# A nanobody interface with a ThiamineS protein

Target, a ThiamineS protein from Methanosarcinales: MDMNRKNDITVDVKIVPDDNSEQSVNIEKGATYEDLLKKLDINEESVIVLNDGNATPIDGVIESGKIQVLKITSGG

Starting nanobody: EVQLVESGGGLVQAGGSLRLFCAASGFAFSGDATAWLRQAPGKRREWVALIGRGGEPQYADSVKDRFTISRDNAKNTVSLQMNSLKPEDTAIYFCARLDFDEPPLWGQGTQVTVSS

Residues are numbered sequentially along each chain, without an antibody numbering scheme. All structures were predicted, and every outcome came from comparing computed interfaces rather than from measurement.

The site spanned several target strands and their adjoining loops. In the nanobody's CDR3, Phe100 lay against target residues 12–14, 22 and 66–68, while Leu98 touched target Leu50 and Leu70. CDR2 met the turn around target Gly53 and Asn54, and framework Trp47 rested on target Ile48 and Ile72.

## CDR3 and the target's strands

The first design, L50D/F100L/D101R, ranked worse than the start. Binder Leu50 had touched target Leu50, Phe100 had covered a broad patch, and Asp101 had formed a salt bridge with target Lys66. The variant had no reliable pose, though a charge facing leucine, a smaller hydrophobe and arginine facing lysine were all plausible liabilities.

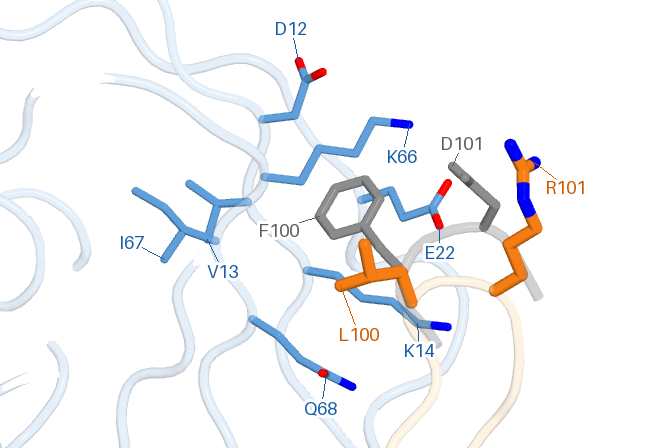
F100L and D101R near target Lys14, Lys66 and Gln68, with old side chains gray, new ones orange and target residues blue. Here and below, any dashes link polar atoms that lie close in one sampled model; the text counts only contacts that most of the models share.

A33F/L98I/F100L was predicted to impair binding. Its placement was uncertain, so no new contacts could be read. Phenylalanine may have crowded target Gly53, which Ala33 had touched, while the other changes reshaped CDR3's hydrophobic surface.

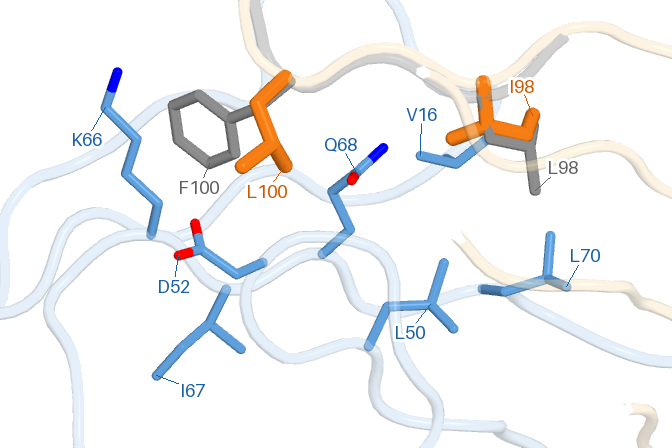
F100L and L98I, laid onto the earlier pose, near target Leu50, Gln68 and Leu70.

L50I/R53K/F100W ranked about level with the start. Binder Ile50 reached target Ile48 as well as Leu50, Lys53 kept the backbone hydrogen bond to target Gly53, and Trp100 covered the same patch as phenylalanine. The Asp101 salt bridge disappeared. Another aromatic thus seemed acceptable at 100, although gains and losses may have cancelled.

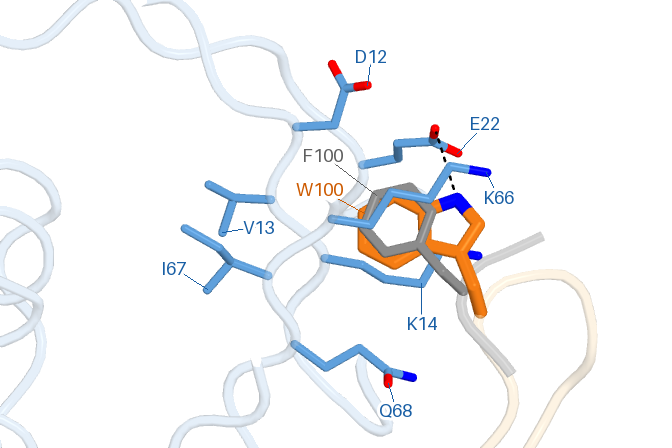
F100W beside target Val13, Lys14, Ile67 and Gln68.

With L98R/F100E/E102R, predicted affinity fell. No dependable pose emerged. Charged groups had replaced the two hydrophobes that lay on the target's strands, and such groups are costly to shield from water.

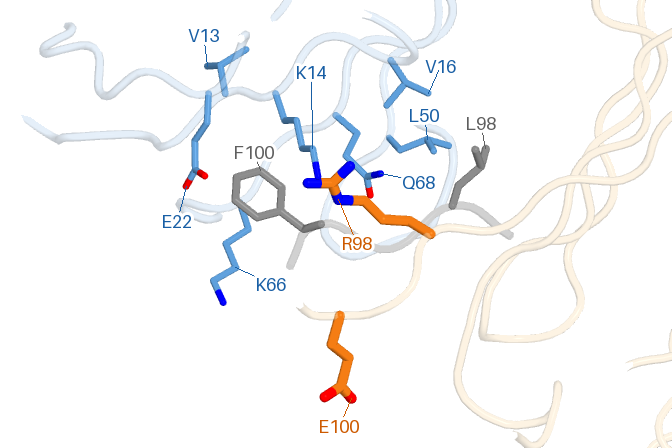
F100E and L98R, superimposed on the earlier pose, near target Lys14, Leu50 and Lys66.

E102P alone left the ranking essentially unchanged. Glu102 had hydrogen-bonded through its backbone to target Lys14, whereas proline made no lasting contact. That bond appeared dispensable.

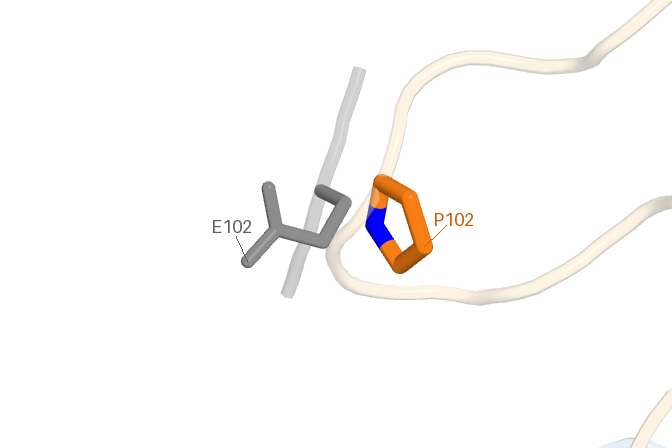
E102P, with no target residue near enough to draw.

L98I/F100E/E102D ranked lower and could not be placed with confidence. Since position 102 had tolerated proline, suspicion fell on the reshaped side chain at 98 and the lost ring at 100. The start remained the running best.

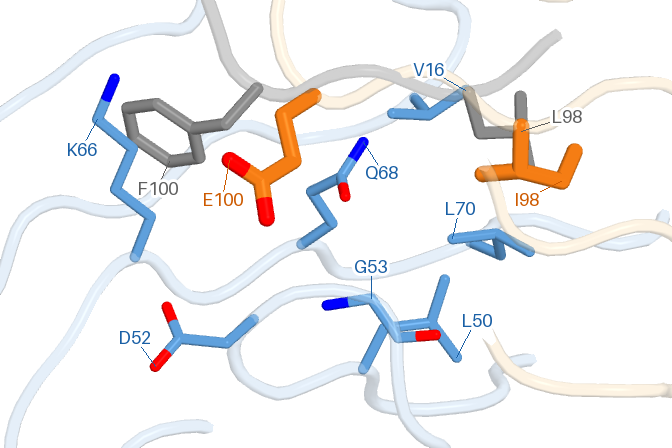
F100E and L98I near target Leu50, Lys66 and Leu70.

## The CDR2 turn and the flank of CDR3

G54N was predicted to boost binding greatly and became the running best. Glycine had offered only a backbone hydrogen bond to target Asn54; the new asparagine kept it and also packed against that residue. Farther away, binder Leu98 gained contact with target Val16 and a backbone bond to Gln68, while Pro104 reached target Pro17. One added side chain seemed to settle the wider interface.

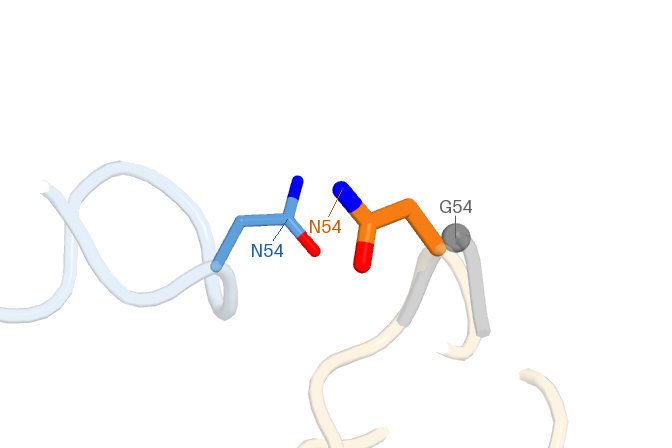
G54N beside target Asn54.

Added to this, E102S/P104V ranked higher and was carried forward. Position 102 only grazed target Lys14, before and after. Pro104 had touched target Pro17, whereas valine covered both Val16 and Pro17 and made a backbone hydrogen bond to Asn20. Replacing proline frees a backbone NH and relaxes the chain. The contacts pointed to valine, though neither change was tried alone.

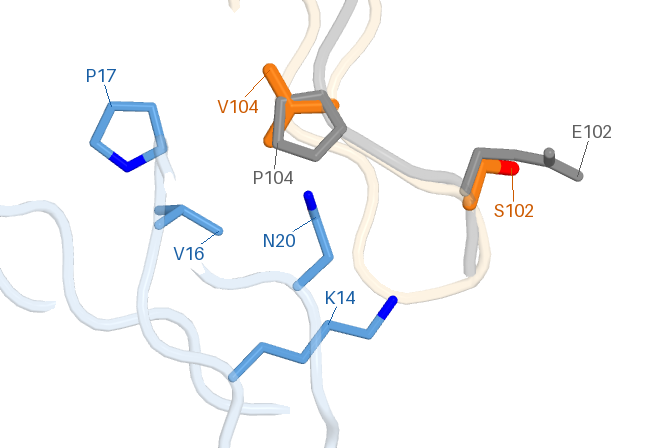
P104V and E102S near target Lys14, Val16, Pro17 and Asn20.

R53T made no appreciable difference to predicted binding and was set aside. Threonine gave up arginine's salt bridge to target Asp52, kept the backbone bonds to Gly53 and Asn54, and added a hydrogen bond to Asn54. The exchange of polar contacts looked roughly even.

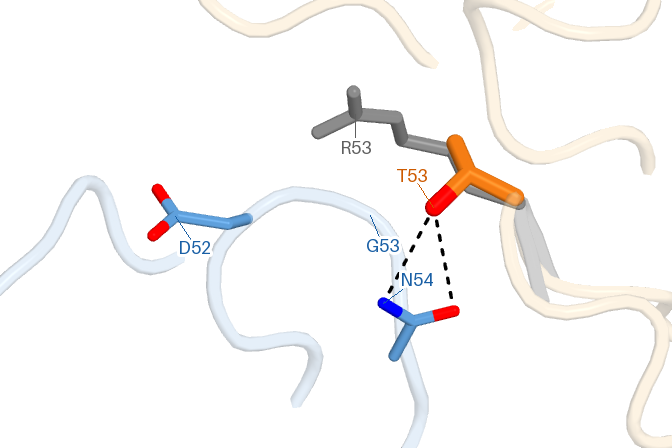
R53T beside target Asp52, Gly53 and Asn54.

Predicted affinity dropped with V104M. Methionine still touched target Val16 and Pro17 but lacked the bond to Asn20, and binder Leu98 lost its contacts with target Gln68 and Leu70. The longer, more flexible side chain may have displaced CDR3.

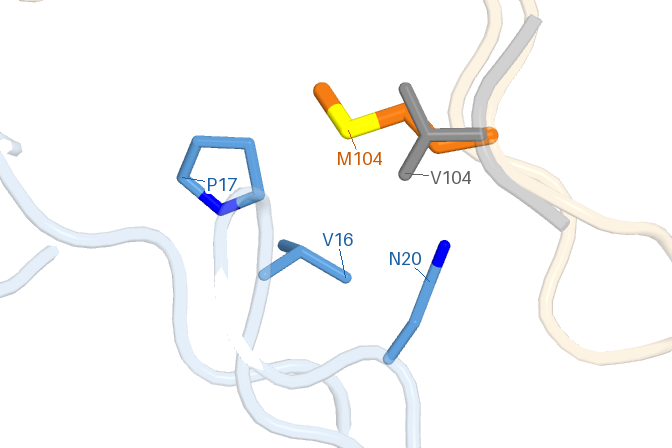
V104M beside target Val16, Pro17 and Asn20.

## Across the three binding loops

G52V/L98I/D99E ranked far below the running best. Binder Gly52 had scarcely met the target's turn, whereas valine pressed on target Asn54 and Ala55. Ile98 lost leucine's contact with target Leu50 and its bond to Gln68, while position 99 stayed marginal. Binder Ala33, Arg45 and Trp47 also lost contacts, suggesting that the whole nanobody had shifted.

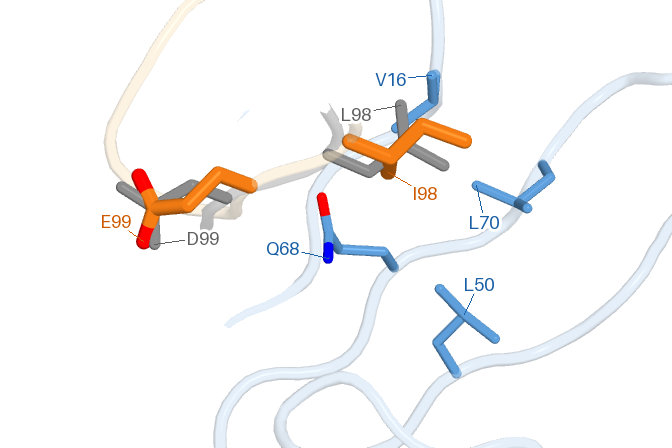
L98I and D99E near target Val16, Leu50, Gln68 and Leu70.

For A28T/R53T, the ranking held about steady. Binder position 28 made no sustained contact with either side chain, and Thr53 again traded the salt bridge to target Asp52 for a hydrogen bond to Asn54.

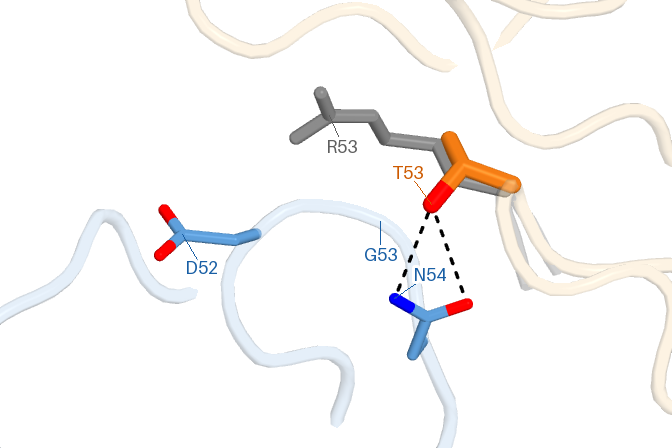
R53T near target Asp52, Gly53 and Asn54.

F29A/D32A/R53T was predicted to improve binding and became the running best. Thr53 made its familiar trade, and binder Asn54 gained a hydrogen bond to target Asn54, but both had happened with R53T alone. Neither CDR1 position touched the target steadily, before or after. The contacts therefore left the gain unexplained; an indirect effect on loop shape was possible.

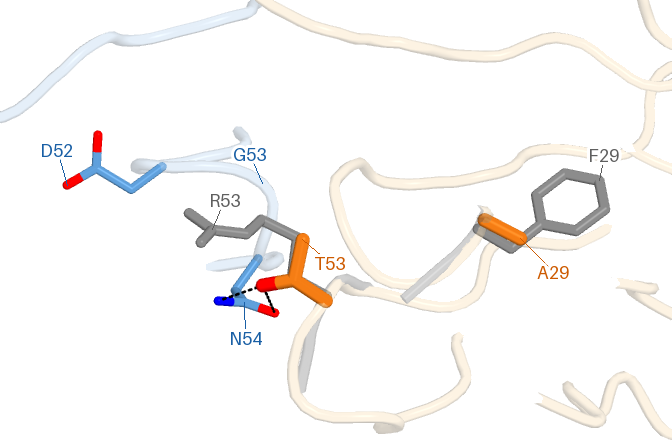
R53T and F29A, with target Asp52, Gly53 and Asn54.

G52A/F100L ranked much worse and yielded no trustworthy pose. It added a methyl group where binder Gly52 sat beside the target's turn and removed the broadly packed ring at 100. Either could have been responsible.

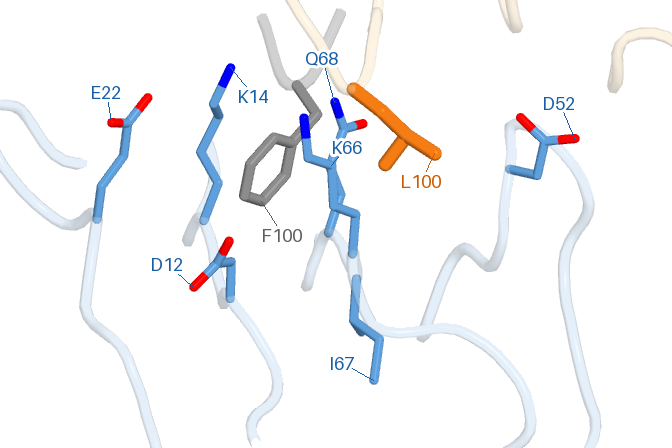
F100L near target Lys14, Lys66, Ile67 and Gln68.

Predicted affinity fell sharply with L50V/T53V. The shorter binder Val50 touched target Ile48 instead of Leu50. Val53 kept the backbone bonds but, lacking threonine's hydroxyl, lost the additional bond to target Asn54. The framework loosened too: Arg45 lost its links to target Asp18 and Ser74, and Trp47 its backbone bond to Ile72.

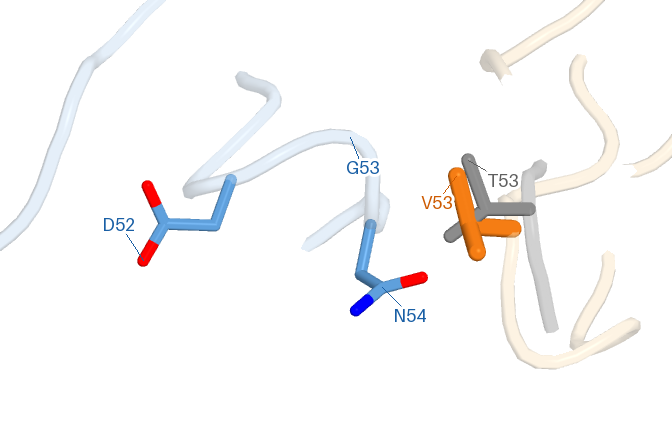
T53V beside target Asp52, Gly53 and Asn54.

A28T/G52D was predicted to diminish binding. Position 28 stayed out of contact. Unlike glycine, binder Asp52 packed on target Asn54 and bonded to the backbone of Ala55, but binder Thr53 and Asn54 both lost their backbone bonds to target Asn54. The new side chain apparently disrupted its neighbours.

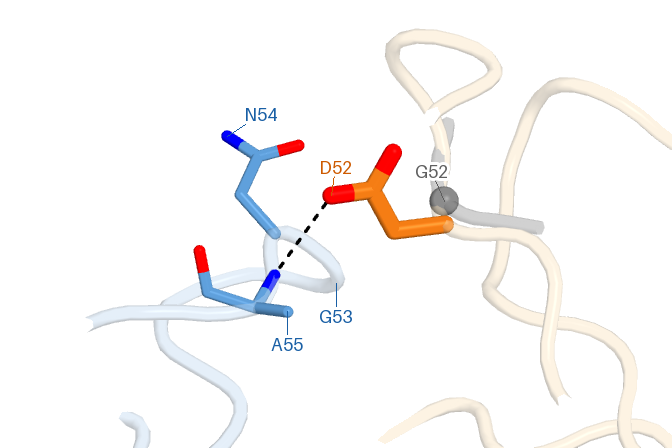
G52D beside target Gly53, Asn54 and Ala55.

V104I ranked much the same as the running best, which was retained. Isoleucine touched target Val16, Pro17 and Asn20, as valine had, but without the backbone bond to Asn20. A compact, branched shape seemed to matter more than that bond.

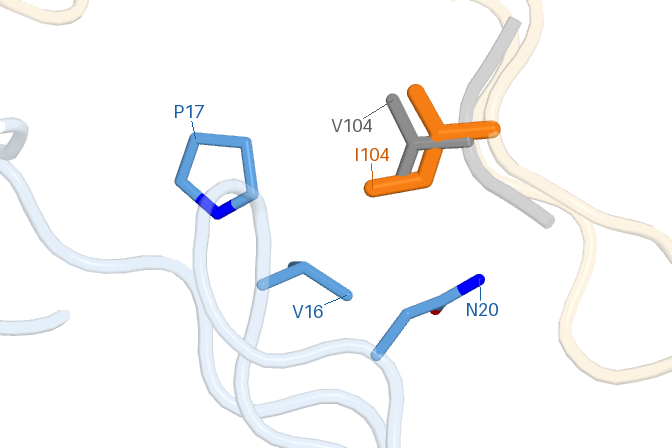
V104I beside target Val16, Pro17 and Asn20.

G52D/T53K ranked lower. Binder Asp52 again reached target Asn54 and Ala55, while Lys53 bonded to the backbone of target Asp52 in place of threonine's extra bond to Asn54. Packing between the binder's and target's Asn54 was lost. Lysine had appeared in an earlier neutral design, making aspartate the likelier cause.

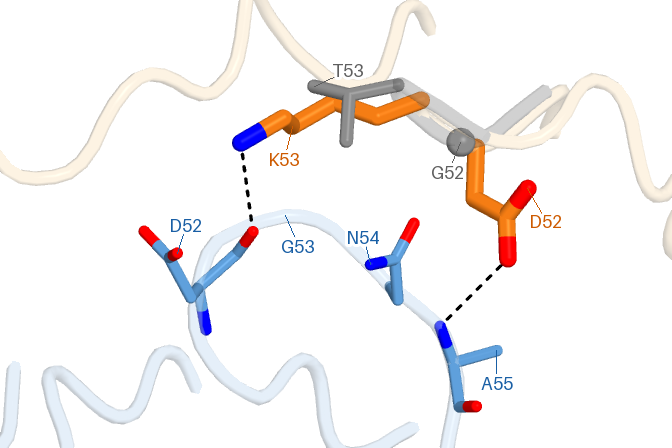
T53K and G52D near target Asp52, Gly53, Asn54 and Ala55.

## The whole interface

The best design overall carried F29A/D32A/R53T/G54N/E102S/P104V. It ranked far above the start, and its interface was predicted with confidence.

Final nanobody: EVQLVESGGGLVQAGGSLRLFCAASGFAASGAATAWLRQAPGKRREWVALIGTNGEPQYADSVKDRFTISRDNAKNTVSLQMNSLKPEDTAIYFCARLDFDSPVLWGQGTQVTVSS

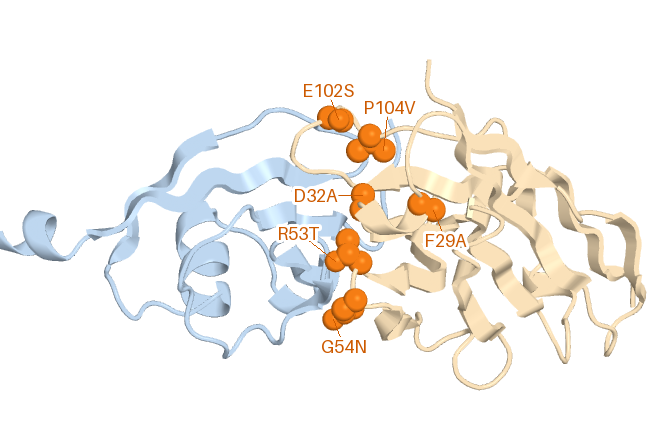
The final complex, with the target pale blue, the binder pale orange and side chains that differ from the start as orange spheres.

On the target's strands, the predictions favored an aromatic at binder position 100, leucine at 98, and leucine or perhaps isoleucine at 50. Designs with leucine or glutamate at 100, isoleucine or arginine at 98, or aspartate or valine at 50 all ranked lower, although always alongside other changes. Framework Arg45 and Trp47 supported the interface from target Asp18 to Ser74, but were never varied.

At the target's turn, the predictions favored asparagine at binder position 54, the clearest single gain, and a polar residue such as threonine or arginine at 53. They argued for keeping glycine at 52, since every design with a side chain there ranked worse. Beside target Val16 and Pro17, they favored valine or isoleucine at 104 over methionine. Position 102 appeared permissive, and the alanines at 29 and 32 accompanied a gain without touching the target steadily.